Tuning a nanobody against the FAD assembly factor SdhE

The binder covers a mostly helical surface of SdhE from Alphaproteobacteria, where aromatic and aliphatic side chains lie among charged and polar ones. It is a nanobody of 125 residues, and it reaches this surface with its CDR2 and CDR3 loops. All structures and binding outcomes here are computed by a predictive model, and none is measured in an assay.

Target sequence: MTEPKSLDFRKRRAAFRAWHRGTREADLMIGGFANAYLPEWDAAALDWFEALLEEQDVDVMAWAIGTQVVPARFESPWMEKLQRLDTISRTMR

Starting nanobody: QVQLQESGGGLVQAGGSLRLSCAASGRTISDLAMGWFRQAPGKEREFVATISASGGRIYYTDSVKGRFTISRDNAKNTVYLQMNSLKPDDTAVYYCAASDFGDVPIVGDYLVDYWGQGTQVTVSS

Residues are numbered sequentially along each chain, without an antibody numbering scheme. Every mutation is in the binder, and each trial is built on and compared with the best design so far, initially the starting nanobody.

The first trial is I58D/V104M. I58 in CDR2 grazes target M92, while V104 in CDR3 nestles against target A15, F16 and W19. The predicted hold on the target becomes far looser, and the model cannot place the binder reliably. Methionine may be too long for the valine's niche, though the new charge at 58 could also be responsible.

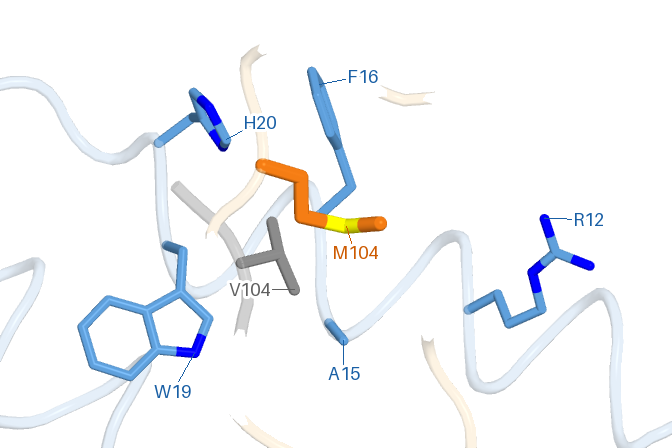
V104M near target A15, F16 and W19, with the old side chain gray, the new one orange and target residues blue. Only one of the repeated predictions is pictured each time, with dashes for its possible hydrogen bonds; the description keeps to bonds found in a majority of the models.

D103G/V104P changes that valine and its neighbor D103, which rests against target H20 and hydrogen-bonds to it. According to the model, binding decreases sharply, with no dependable arrangement of the complex. Glycine loosens a backbone and proline constrains it, so together they may reshape CDR3.

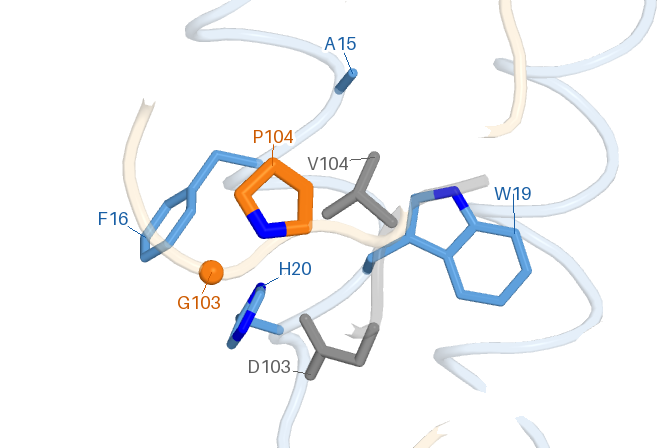
D103G/V104P near target A15, F16, W19 and H20.

In R57T/P105L, both original residues touch target W19. R57 in CDR2 also forms a salt bridge with target D27, and P105 in CDR3 meets target N35. The variant is predicted to associate much less readily, and its position is uncertain. Threonine lacks arginine's reach and charge, while leucine gives up the proline ring that may brace the loop.

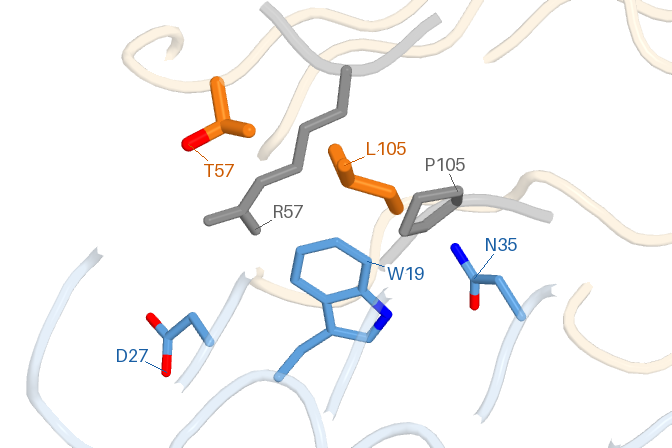
R57T/P105L near target W19, D27 and N35.

I58F/Y59L alters two CDR2 residues that touch target M92, with Y59 also lying against target W19. The computed grip loosens. F58 now meets target R93, and L59 meets target N35 instead of the tyrosine's partners. These contacts probably make a poor exchange for an aromatic ring beside the tryptophan.

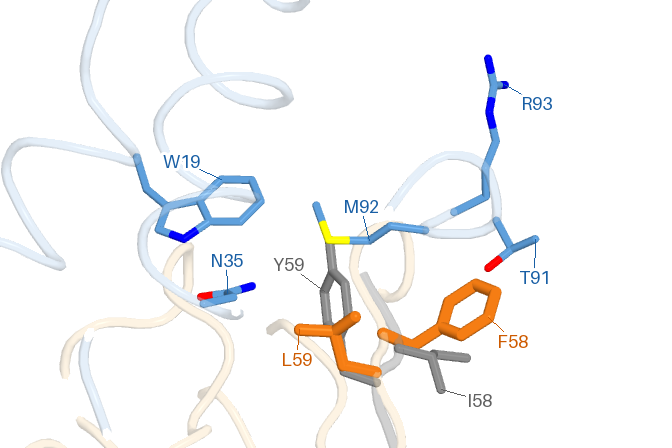
I58F/Y59L near target W19, N35, M92 and R93.

I58N/V107I replaces the isoleucine that grazes target M92 and the CDR3 valine that leans on target N35. The model indicates a large drop in binding and finds no reliable placement. The original contacts do not explain so large an effect from these modest changes.

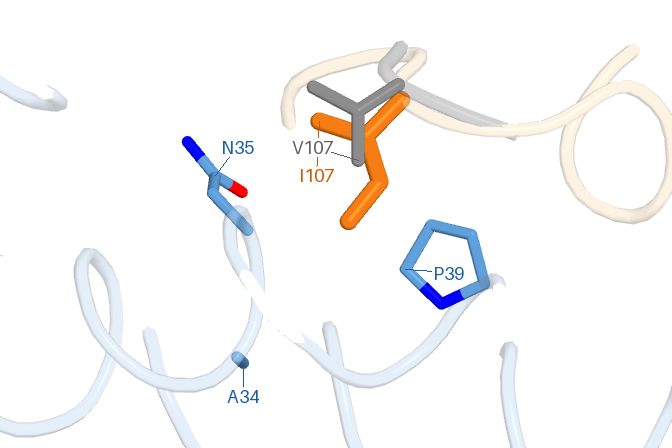
V107I near target A34, N35 and P39.

D103N/L111F changes the hydrogen-bond partner of target H20 and a CDR3 leucine that touches target R12 and A15 and makes a backbone hydrogen bond with R12. This variant is expected to associate less readily, and the binder shifts.

N103 touches target F16 and has a backbone hydrogen bond with H20, while F111 keeps the leucine's packing but loses the bond to R12. Binder Y110 gains a hydrogen bond to target D8, but binder R57 and V104 leave W19, and F101 leaves F16. Losing this aromatic packing probably outweighs the gains.

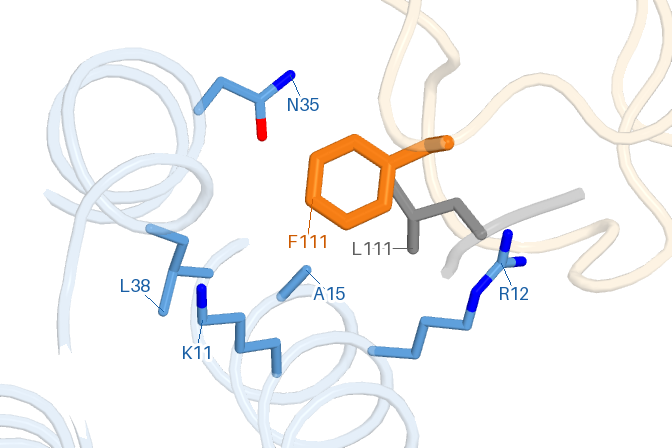
L111F near target K11, R12, A15 and N35.

L111H/D113N changes the same leucine along with CDR3 residue D113, which forms a salt bridge with target R12. The modelled hold is much looser, and no trustworthy complex emerges. Both mutations may disturb the fit around R12, one by adding a polar ring and the other by removing a complementary charge.

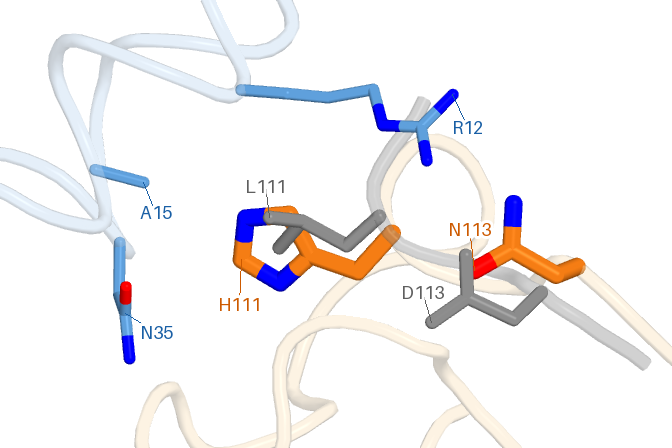
L111H/D113N near target R12, A15 and N35.

R57L/V107Y replaces the arginine that contacts target W19 and D27 and the valine beside target N35. In the model, binding falls steeply and the binder has no well-defined position. Leucine cannot form the salt bridge, and tyrosine may crowd the target helix.

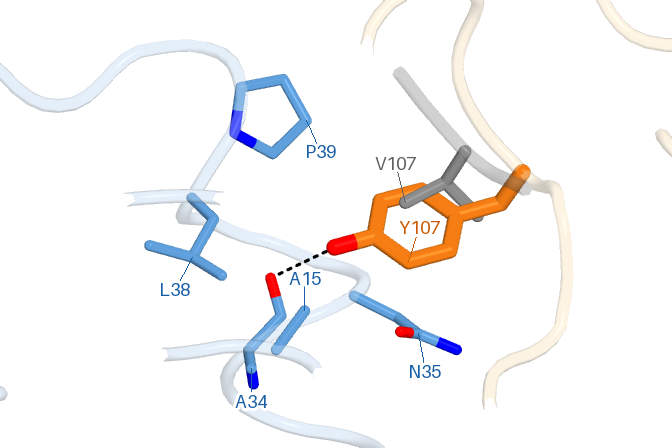
V107Y near target A34, N35, L38 and P39.

R57Y/D103E changes the binder's partners for target D27 and H20, the arginine also being a neighbor of target W19. Predicted association is far poorer, again without a reliable placement. The lost salt bridge or a carboxylate extended too far for H20 could be responsible, and this pairing cannot separate them.

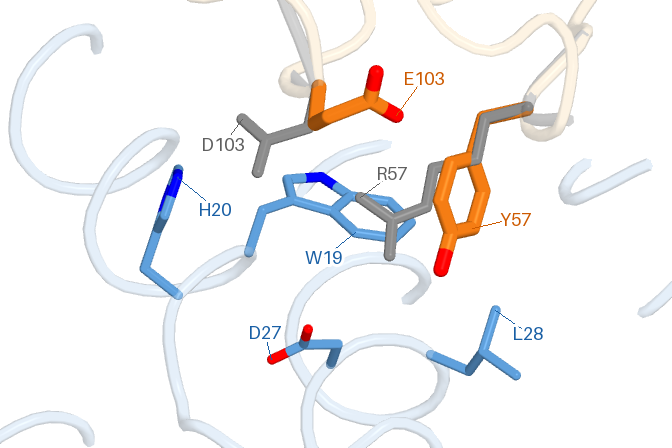
R57Y/D103E superimposed on the parent complex, near target W19, H20, D27 and L28.

F101W/V104I enlarges two hydrophobic CDR3 residues. F101 lies against target R12 and F16, and V104 against target A15, F16 and W19. The predicted hold loosens. W101 keeps R12 but trades F16 for target F9, and I104 loses W19. Binder L111 also loses its contact with A15 and its backbone bond to R12, suggesting that the added bulk displaces the loop.

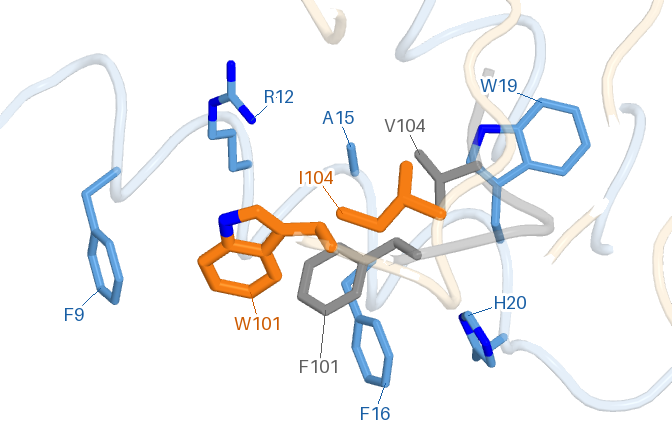
F101W/V104I near target F9, R12, A15, F16 and W19.

Y59S/D113N removes the ring that touches target W19 and M92 and the charge that pairs with target R12. According to the model, binding decreases greatly, leaving the binder's placement in doubt. Either loss could matter, since serine covers little surface and asparagine cannot form a salt bridge. None of the mutations tried up to here is retained.

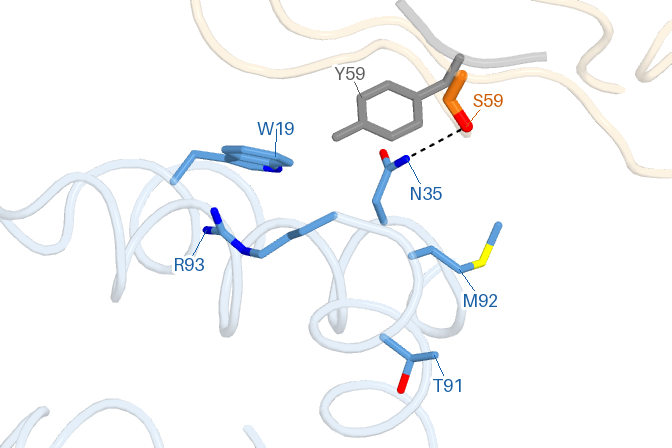
Y59S near target W19, N35 and M92.

G55R/G108A adds side chains to glycines in CDR2 and CDR3, neither of which has a steady target contact. The variant is predicted to associate far more readily and becomes the best design so far.

A108 sits against target P39, while R55 only brushes target R24. Binder R57 gains contact with target L28 but loses its salt bridge to D27, and binder L111 loses contact with A15. The alanine methyl plausibly fills a small gap, and replacing glycines may steady both loops, although neither mutation is tested alone.

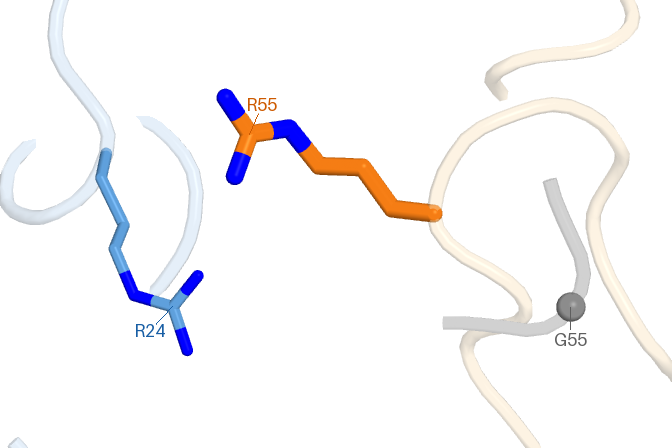
G55R near target R24, with the two designs superimposed.

R57Y/F101L is made on this new background, where R57 touches target W19 and L28 and lies near the like charge of target R24. F101 contacts target R12 and F16. The computed hold tightens, and both mutations join G55R/G108A in the best design so far.

Y57 and L101 keep their predecessors' packing partners, though binder P105 loses target N35. Tyrosine may help by covering W19 and L28 without repelling R24, and leucine may fit more easily beside F16. The earlier R57Y variant fared differently, but it included D103E and came from a design in which R57 still paired with D27.

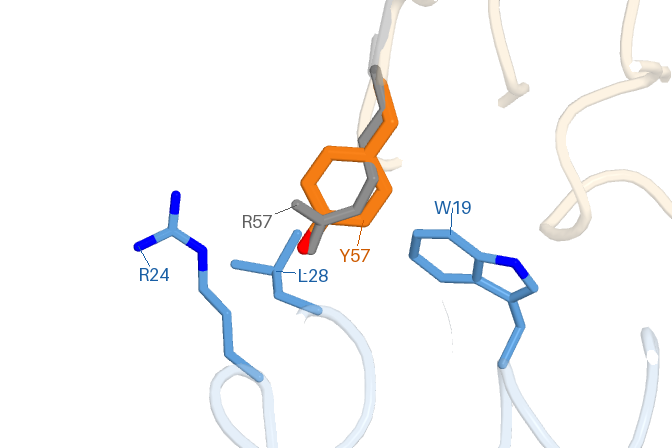
R57Y near target W19, R24 and L28.

M34I/S52T changes residues in CDR1 and CDR2 that have no steady target contact. The model leaves binding essentially unaffected, and the pair is not kept. Binder P105 regains target N35, but neither new side chain engages the target, which may explain the small effect.

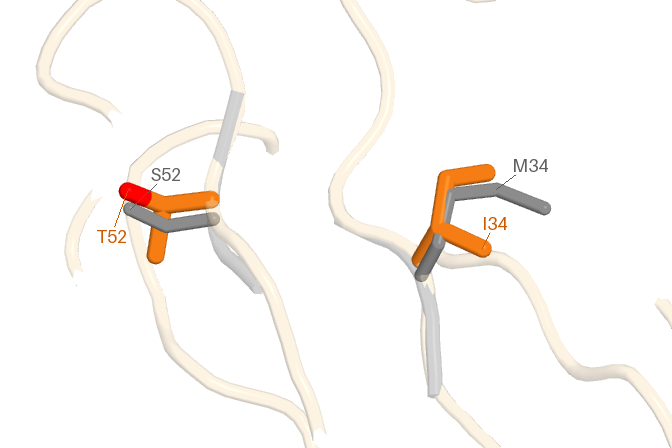
M34I/S52T, with no target residue close enough to be drawn.

D31T/D109S removes two negative charges. D31 in CDR1 has no lasting contact, while D109 in CDR3 lies near the negative charge of target D8. The variant is expected to associate about as readily as the best design so far and is set aside. Neither replacement makes a steady contact, and any repulsion from D8 appears to cost little.

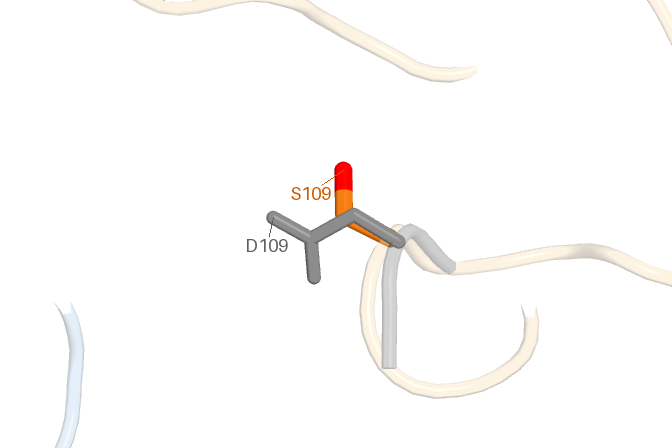
D109S, with no target residue close enough to be drawn.

I29F/D100R alters a CDR1 and a CDR3 residue, both without regular target contacts. The predicted hold is neither tighter nor looser, so the best design so far stands. F29 stays clear of the target, and R100 comes near target R12. These like charges seem tolerable, perhaps because the flexible side chains can keep apart.

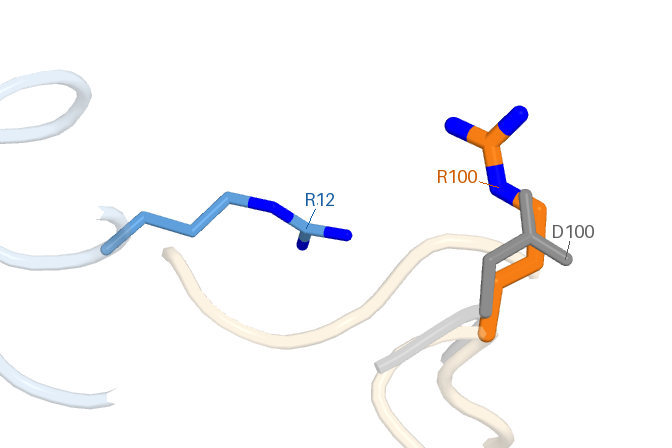
D100R near target R12.

Y110I/D113G removes the salt bridge to target R12 and a CDR3 tyrosine that spreads across target D8, K11, R12 and P39, with a backbone hydrogen bond to R12. According to the model, binding decreases markedly, and the mutations are dropped.

I110 keeps the backbone bond but packs only against target K11 and L38, and G113 makes no steady contact. Binder D109 no longer lies near D8. Losing both the broad ring and the charge pair probably leaves R12 poorly held.

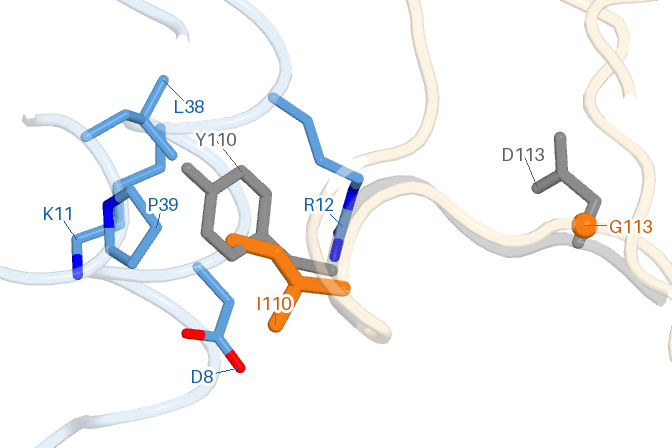
Y110I/D113G near target D8, K11, R12, L38 and P39.

Y57E/L111F replaces the ring against target W19 and L28 and the leucine that touches target R12 and shares a backbone bond with it. The variant is predicted to associate far less readily, has no dependable placement and is discarded. Glutamate is a poor match for those hydrophobic neighbors, and phenylalanine may be too bulky at 111, as the earlier L111F variant also suggests.

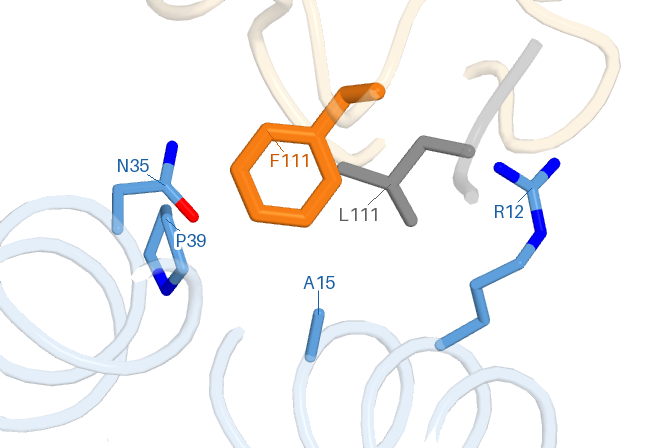
L111F near target R12, A15, N35 and P39.

V104T/L111N puts polar groups of similar size in place of the valine against target A15, F16 and W19 and the leucine against target R12. The modelled hold loosens, and the pair is not retained. T104 touches only A15, N111 keeps only the backbone bond to R12, and binder D109 is no longer close to target D8. Matching size is apparently insufficient without a nonpolar surface.

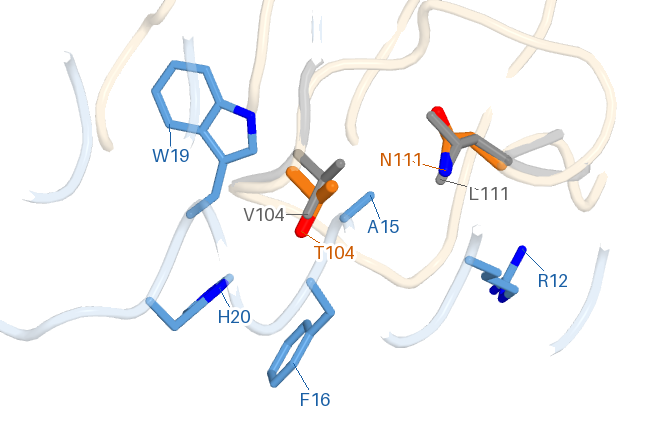
V104T/L111N near target R12, A15, F16 and W19.

The best design overall carries G55R/R57Y/F101L/G108A. It is predicted to bind far better than the starting nanobody, and the model is confident of its interface.

Final nanobody: QVQLQESGGGLVQAGGSLRLSCAASGRTISDLAMGWFRQAPGKEREFVATISASRGYIYYTDSVKGRFTISRDNAKNTVYLQMNSLKPDDTAVYYCAASDLGDVPIVADYLVDYWGQGTQVTVSS

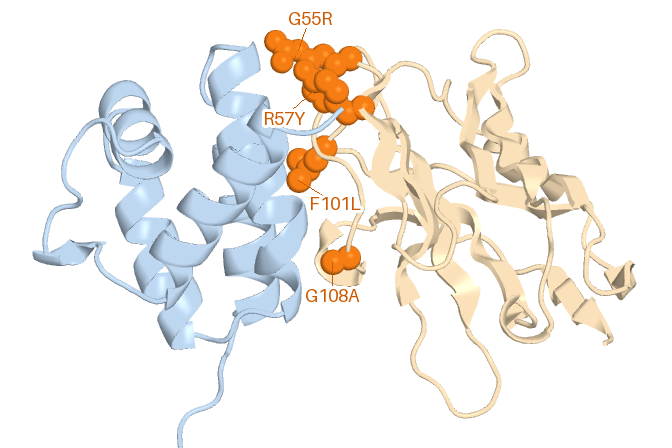
The final complex, with the target pale blue, the binder pale orange and side chains that differ from the start as orange spheres.

The predictions favor close nonpolar coverage of target A15, F16, W19 and L28. Binder Y57 and Y59 supply aromatic rings, P105 lies against W19, and L101 and V104 supply compact aliphatic groups. Valine suits 104, where every variant with a larger, polar or proline residue fares worse. Nearby, the favored design has small hydrophobic side chains, with V107 against target N35 and A108 against target P39.

Target R12 is the other focus. Here the predictions favor the broad ring of binder Y110, a leucine at 111, backbone hydrogen bonds from both positions, and a negative charge at 113. The starting contacts with target D27 and H20 are not prominent in the final interface, and the changes tried at binder positions 29, 31, 34, 52, 100 and 109 make little predicted difference.

The changes to avoid are extra bulk or polarity at 104 and 111, larger side chains at 107, loss of the rings at 59 and 110, and removal of the charge at 113. Because every trial pairs two mutations, these preferences are inferred from recurring patterns, and no single mutation's contribution is established.